Tuning a nanobody against a bacterial Smr domain

The starting design was a 123-residue nanobody that sat against a helix, a strand and the connecting loop of its target, an Smr domain-containing protein from Bacillota. All structures here were computed, so every effect on binding is a prediction rather than a measurement.

Target sequence: MISSTIDLHQLTVVEAKDELDRTMDRLPKGTLELVVIHGFRHGQRLKSFVNRYQHPRINRKMKTLNPGQTIFVLKL

Starting nanobody: QVQLQESGGGLVQAGGSLRLSCTTSGLTSDILLVSWFRQAPGEEREFVGAIRLRYGKTDYADSVKGRFTISRDNAKNTFYLQMNSLKTEDTAVYYCAAAETLDIRNAGAYNYWGQGTQVTVSS

The predicted pose of the binder on its target:
């Protein structure tokens, strides 16, 4: 039911991992999805990092028409 | 708890400069963003700029990029918005706000708001 958003653009991969780990560990158990904003034109490192990122709460990842974001669909 | 108070608004001629202050108290480690929004009459609040507290990195709306700069003074618990090359379309009430998430440009994601300070840019 609840969707959350995290904006990682302008972060280094190290910083982005730190923020994403903190967020994924702290998301309330009702959260259905996390929208991850990473950019696409000048943020290829972040996009690649987000594509490879793993966390036990992730069920699957989805693309949208916005190439600067990725949706993490979370396990119930 | 977390409190934010803006100051420094006023009347300024186009092309001029103004510095706004956001004095804070009660910022916890859960606060990830301090940001400036603005609202003209009859408009929705518009993102102006943000500073990420953990890394000090800033982000700006395209309309103000290159003209506005956010900085902080930890000793005074104050964040500043330096506004240069002001235009009449910059006329608005300016708010500082703080968030516990990194949903930077979304006003609805901000948990704490100041009361606002008026900036009026005359031609």
């Amino acid at each position: 039911m609840i969707s959350s958003t995290i904006d990682l653009h302008q972060l280094t991969v190290v910083e982005a991992k730190d923020e994403l780990d903190r967020t994924m560990d702290r998301l309330p158990k009702g959260t259905l999805e996390l929208v991850v904003i990473h950019g696409f034109r000048h943020g290829q490192r972040l996009k690649s990092f987000v594509n490879r990122y793993q966390h036990p709460r992730i069920n699957r990842k989805m693309k949208t028409l916005n190439p600067g974001q990725t949706i993490f669909v979370l396990k119930l | 708890q977390v409190q934010l108070q803006e100051s420094g608004g006023g009347l300024v001629q186009a092309g001029g400069s103004l510095r706004l202050s956001c004095t804070t108290s009660g910022l916890t480690s859960d606060i990830l963003l301090v940001s400036w929004f603005r609202q003209a009459p009859g408009e929705e609040r518009e993102f102006v700029g943000a500073i990420r507290l953990r890394y000090g990195k800033t982000d700006y709306a395209d309309s103000v990029k290159g003209r506005f700069t956010i900085s902080r003074d930890n000793a005074k618990n104050t964040f500043y918005l330096q506004m240069n090359s002001l235009k009449t379309e910059d006329t608005a009430v300016y708010y500082c706000a703080a968030a516990e998430t990194l949903d930077i440009r979304n006003a609805g994601a901000y948990n704490y708001w100041g009361q606002g300070t008026q900036v009026t840019v005359s031609s």

Residues are numbered sequentially along each chain, not by an antibody scheme. The nanobody's CDR2 loop supplied much of the interface: R52 reached the target's D7 and H9, while R54, Y55 and K57 met the acidic E15, D18 and E19 on the target helix. In CDR3, L102, D103 and I104 lay along the target strand from T5 to D7. In CDR1, D30 paired with the target's R26. At each step, a script mutated the best design so far.

Step 1 was R52→H/L102→N. R52 formed a salt bridge with the target's D7, hydrogen-bonded to the backbone of D7 and H9, and rested on L11. L102 lay against the target's I6 and E19 and shared a backbone hydrogen bond with D7. The variant ranked far worse and was dropped. It could not be placed reliably on the target. Histidine may have lacked the reach and charge of arginine, but either mutation could have been responsible.

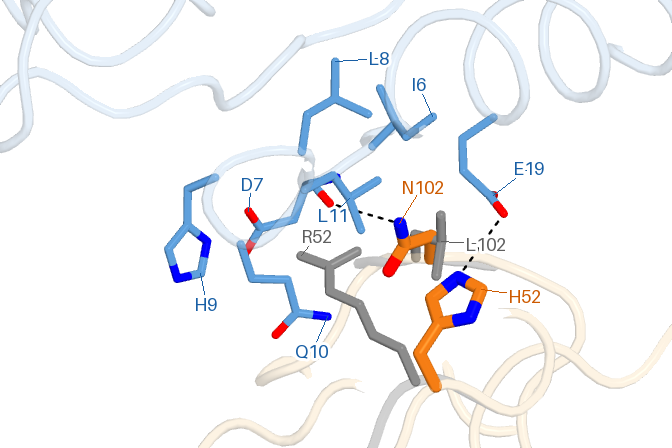
R52→H/L102→N near the target's I6, D7, H9, L11 and E19, with old side chains in gray, new ones in orange and target residues in blue. The close-ups each come from a single predicted structure, whose polar contacts are dashed; the discussion ignores those that don't recur across predictions.

Step 2 tried D30→N/I104→V, changing the aspartate paired with the target's R26 and the isoleucine resting on its D7. Predicted binding was stronger, and this became the best design so far. V104 still touched D7, while N30 had no lasting partner. These contacts do not explain the gain, though they suggest that the salt bridge to R26 was dispensable.

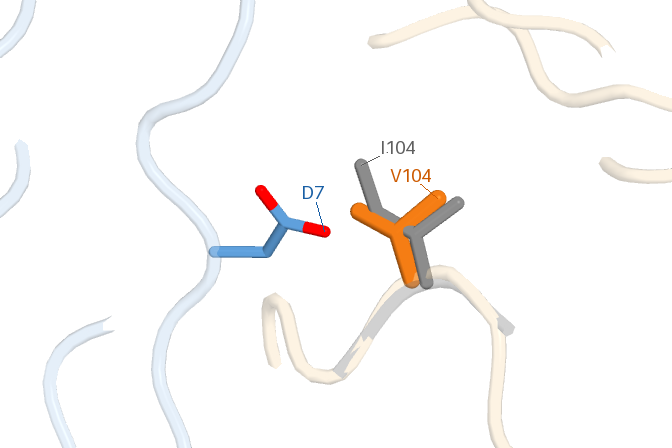
I104→V beside the target's D7.

Step 3 made a single mutation, Y55→N. The tyrosine lay across the target's E15 and E19 and hydrogen-bonded to D18. The result was a large predicted loss, and Y55 stayed. No dependable binding arrangement emerged. Asparagine can form hydrogen bonds too, but it was probably too short to replace a ring spanning a turn of helix.

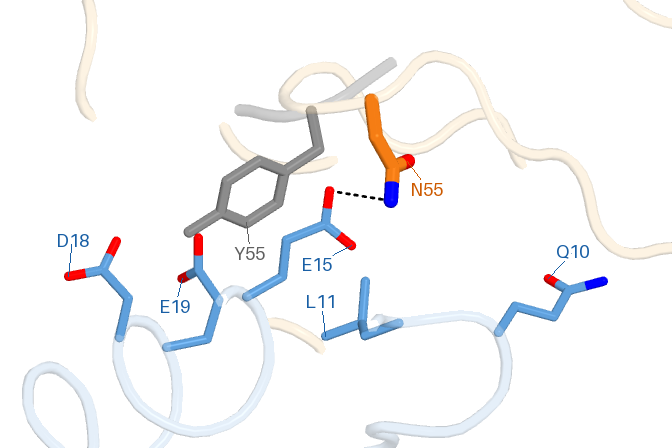
Y55→N among the target's L11, E15, D18 and E19.

In step 4, Y55→S/D103→P changed the same tyrosine along with the aspartate that leaned on the target's T5. This design was predicted to bind much more weakly and was set aside. Its position on the target was uncertain. Serine offers little of the ring's surface, and proline may have distorted the CDR3 backbone, but their effects cannot be separated.

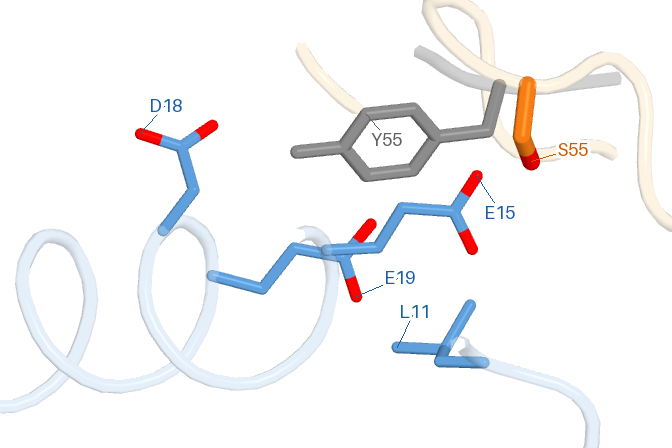
Y55→S with the target's L11, E15, D18 and E19.

Step 5 combined Y55→D/K57→H. Next to the tyrosine's site on the helix, K57 formed a salt bridge with the target's E15, touched L11 and hydrogen-bonded to the backbone of Q10. The pair ranked far worse and was discarded. Again the model gave no trustworthy placement. Adding a negative charge while removing a positive one would plausibly be a poor match for this acidic surface.

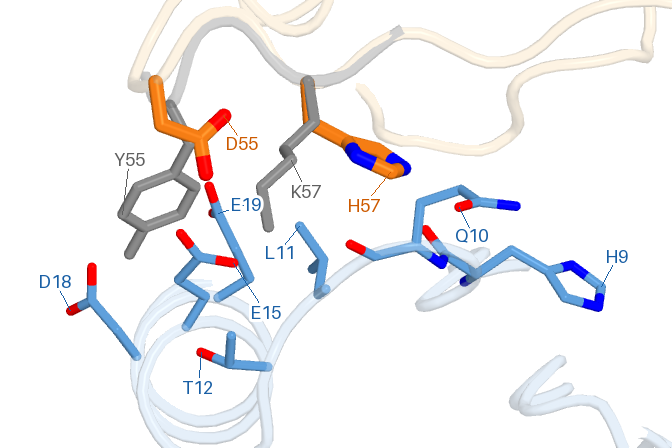
Y55→D/K57→H, overlaid on the earlier design's pose, near the target's Q10, L11, E15, D18 and E19.

Step 6 introduced L32→R in CDR1, where the leucine had no consistent contact with the target. The variant was predicted to bind more tightly, and R32 was carried forward. The arginine formed a salt bridge with the target's E19 and hydrogen-bonded to T23 and the E19 backbone. Meanwhile, the nanobody's R54 switched its salt bridge from E19 to D18. Giving each acid its own arginine likely outweighed the cost of bringing R32 near the target's positively charged R22.

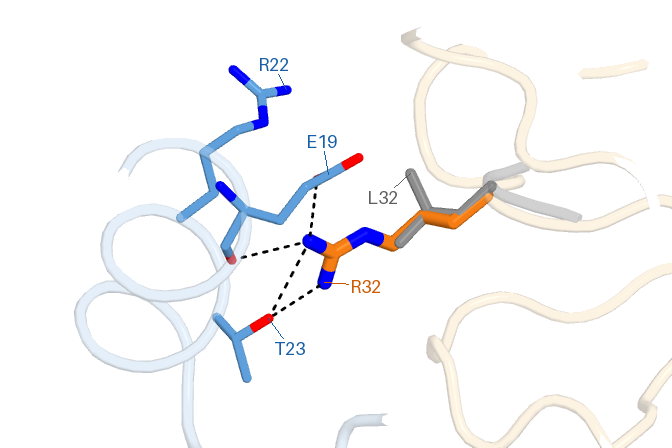
L32→R beside the target's E19, R22 and T23.

Step 7 was T58→S, at a threonine that only grazed the target's Q10. Predicted binding was essentially unchanged, so the best design so far kept T58. Serine brushed Q10 just as lightly, suggesting that the threonine's methyl group contributed little.

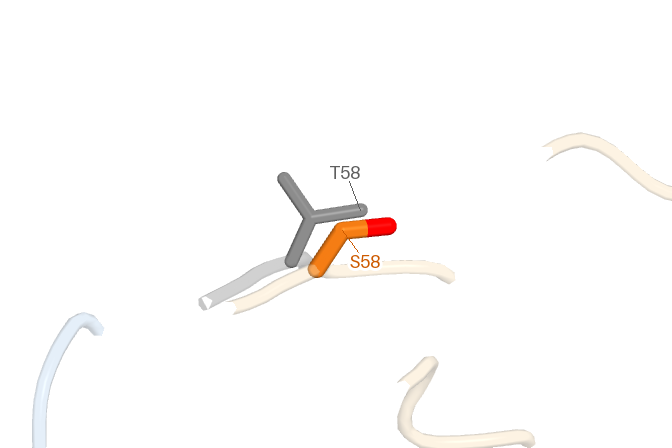
T58→S, with no target residue close enough to be drawn.

Step 8 tested Y55→W/L102→V. Y55 lay against the target's E15, D18 and E19, with a hydrogen bond to D18. L102 touched the target's I6 and E19 and bonded to D7 through the backbone. Together the mutations were predicted to weaken binding, and neither was kept. Tryptophan still covered E15 and D18 but lost the hydrogen bond, and valine held on to I6 and D7. Neither new residue reached E19, and the nanobody's R54 lost its packing against E19 and R22. A looser fit along the helix may explain the result.

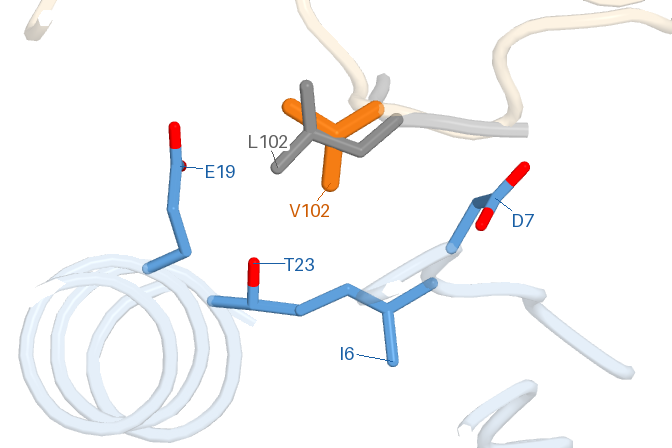
L102→V near the target's I6, D7, E19 and T23.

Step 9 paired T58→S/L102→S, changing the threonine at the edge of the target's Q10 and the leucine lying against its I6 and E19. This brought a predicted gain, and both serines joined the best design so far. S102 gave up I6, kept the backbone bond to D7 and added a hydrogen bond to E19. Elsewhere, the nanobody's N30 gained a hydrogen bond to the target's R26, and R32 settled against the target's R22. Since T58→S alone had been neutral, L102→S was the likelier cause, perhaps because a small hydroxyl group suited the charged E19 better than a hydrocarbon did.

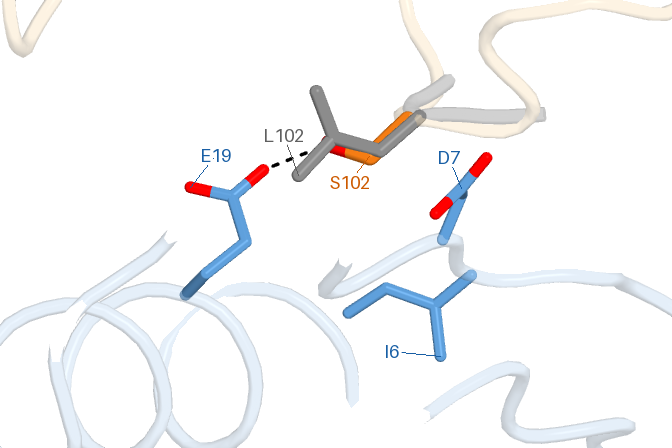
L102→S with the target's I6, D7 and E19.

Step 10 made R54→K/S102→L. R54 lay against the target's D18 and R22 and formed a salt bridge with D18, while S102 hydrogen-bonded to E19 and the D7 backbone. Predicted binding was much weaker, so both mutations were dropped. Lysine preserved the salt bridge but not the packing, and leucine regained I6 at the expense of the hydrogen bond to E19. Undoing the earlier serine mutation probably accounted for some of the loss, and giving up arginine's broad, flat tip may have added to it.

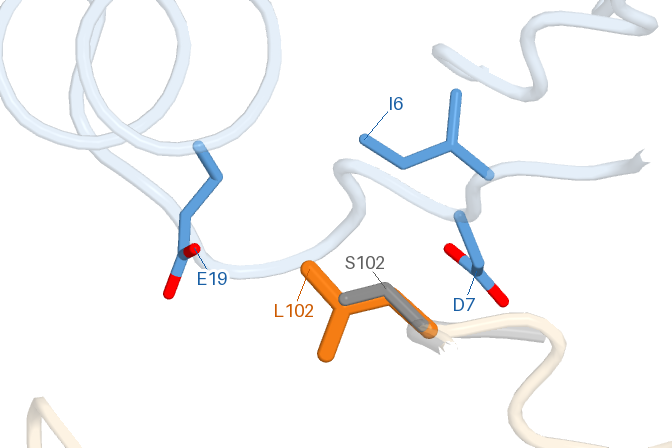
S102→L beside the target's I6, D7 and E19.

Step 11 tried K57→Y. The lysine rested on the target's E15, paired with its charge and hydrogen-bonded to the Q10 backbone. The variant ranked worse, leaving K57 in place. Tyrosine touched L11 and E15 and hydrogen-bonded to E15, but the salt bridge and the bond to Q10 were gone. The nanobody's Y55 also lost some of its hold on the target's E19. A neutral ring was apparently an incomplete substitute for a flexible, positive side chain.

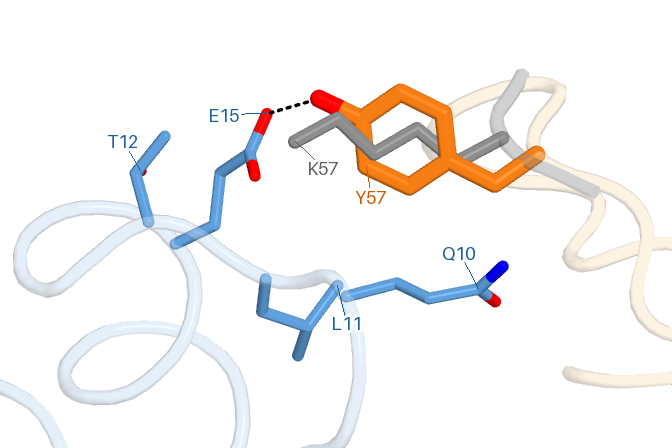
K57→Y near the target's Q10, L11, T12 and E15.

Step 12 was R32→P/S102→Y. R32 engaged the target's E19, R22 and T23, and S102 linked its D7 and E19. A large predicted loss followed, and the variant was discarded. Proline made no sustained contact, while tyrosine lay on I6 and E19 and kept the backbone bond to D7, without serine's hydrogen bond to E19. The nanobody's R52 picked up a salt bridge to E19, but that seemingly could not make up for the polar contacts removed.

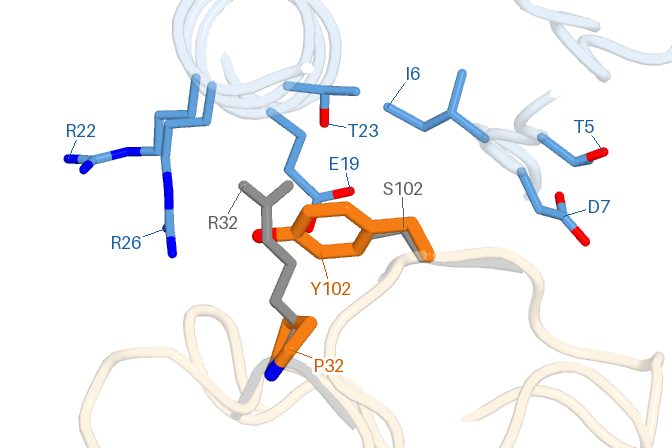
R32→P/S102→Y among the target's I6, D7, E19, R22 and T23.

In step 13, R54→H/S58→A replaced the arginine lying across the target's D18 and R22 and the serine skimming its Q10. The design was predicted to bind more weakly and was not kept. Histidine made only a hydrogen bond to D18, and alanine had no regular contact. With position 58 so peripheral, the lost salt bridge and packing at 54 seem the likelier cause, although neither mutation was tested alone.

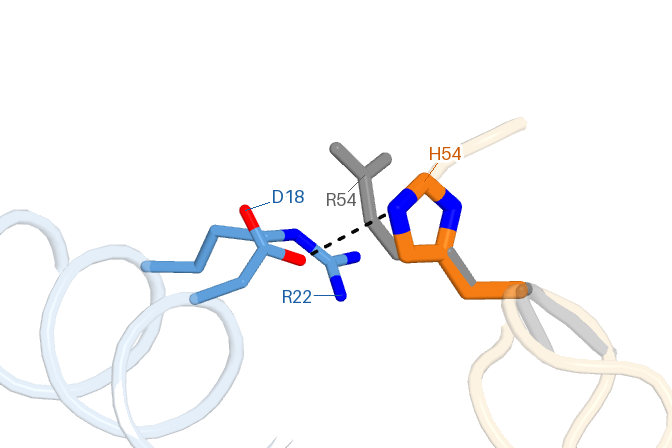
R54→H with the target's D18 and R22.

Step 14 reversed a charge with D103→R, at the residue resting on the target's T5. It ranked far worse, and D103 stayed. Arginine still touched T5, so the local contact does not explain the loss. Over in CDR1, however, N30 lost its bond to the target's R26, and R32 lost its packing and backbone bond with the target's R22. The mutation may have shifted how the whole nanobody sat.

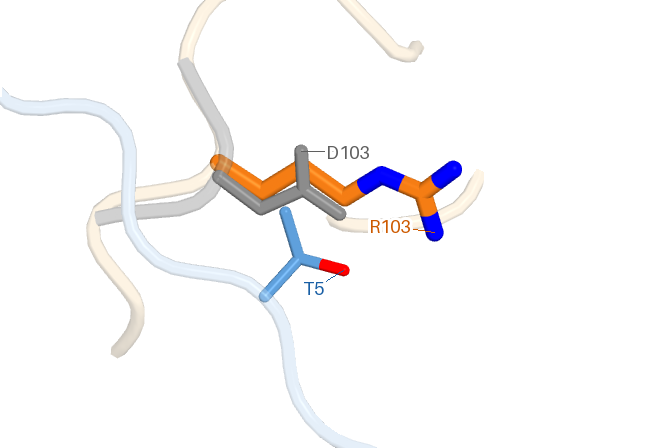
D103→R beside the target's T5.

Step 15 tested R32→L, at the arginine that formed a salt bridge with the target's E19 and hydrogen-bonded to T23 and the R22 backbone. This was predicted to weaken binding greatly, and R32 was retained. Leucine scarcely reached E19, and the nanobody's R54 and Y55 also lost contacts with the helix. In agreement with step 6, the arginine appeared to matter both for its own bonds and for how nearby CDR2 residues met the target.

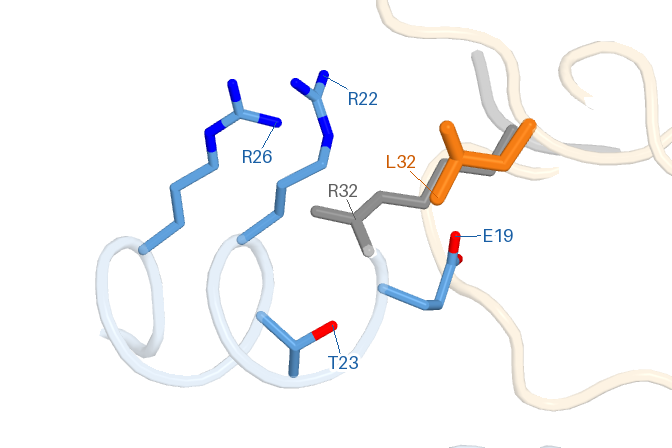
R32→L near the target's E19, R22, T23 and R26.

Step 16 made N30→E, where the asparagine hydrogen-bonded to the target's R26. The variant ranked about the same, so N30 remained. Glutamate formed a salt bridge with R26 to no evident benefit, perhaps because a charge pair at the rim of an interface competes with water.

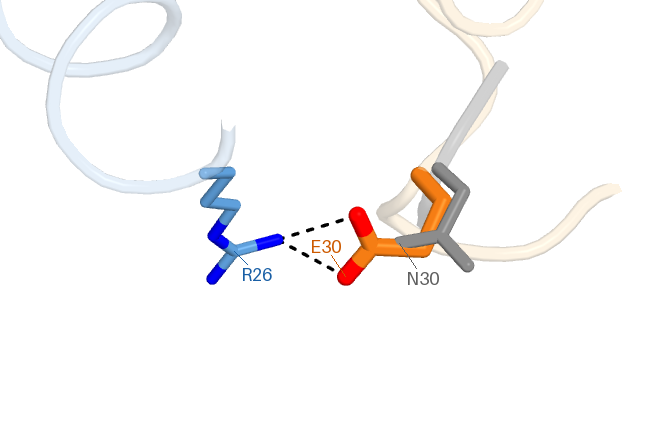
N30→E beside the target's R26.

The best design overall was the one from step 9, carrying D30→N/L32→R/T58→S/L102→S/I104→V. It ranked far better than the starting nanobody, and its interface was predicted with confidence.

Final nanobody: QVQLQESGGGLVQAGGSLRLSCTTSGLTSNIRLVSWFRQAPGEEREFVGAIRLRYGKSDYADSVKGRFTISRDNAKNTFYLQMNSLKTEDTAVYYCAAAETSDVRNAGAYNYWGQGTQVTVSS

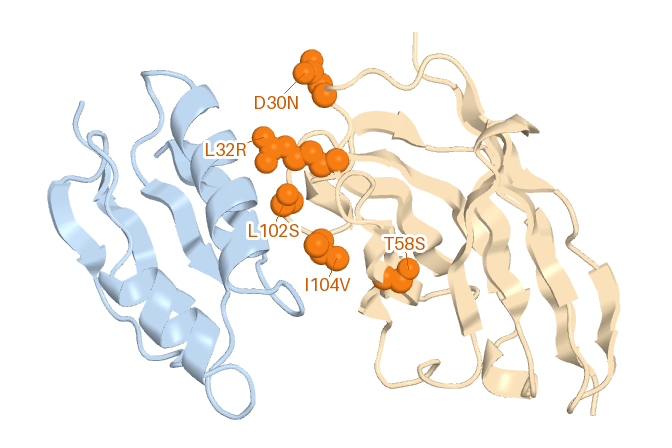
The whole final complex, with the target in pale blue, the nanobody in pale orange and side chains that differ from the start as orange spheres.

For this target, the predictions favor a binder that surrounds the acidic helix face with long, positive side chains and hydrogen-bond donors. That means arginine at binder position 32 for the target's E19 and T23, lysine at 57 for E15 and the Q10 backbone, and tyrosine at 55 lying across E15, D18 and E19. Single mutations support each of these choices. Paired mutations give less direct support to arginine at 54 against the target's D18, arginine at 52 against the backbone of D7 and H9, and serine at 102, which bonds to both E19 and the D7 backbone.

Binder positions 30, 58 and 104 appear to tolerate modest changes. The predictions argue against small residues in place of the binder's Y55, uncharged replacements for its basic residues along the helix, and arginine in place of D103. Added positive charge was favored where it could reach one of the target's acids, and the predictions give no support for adding it across the whole interface.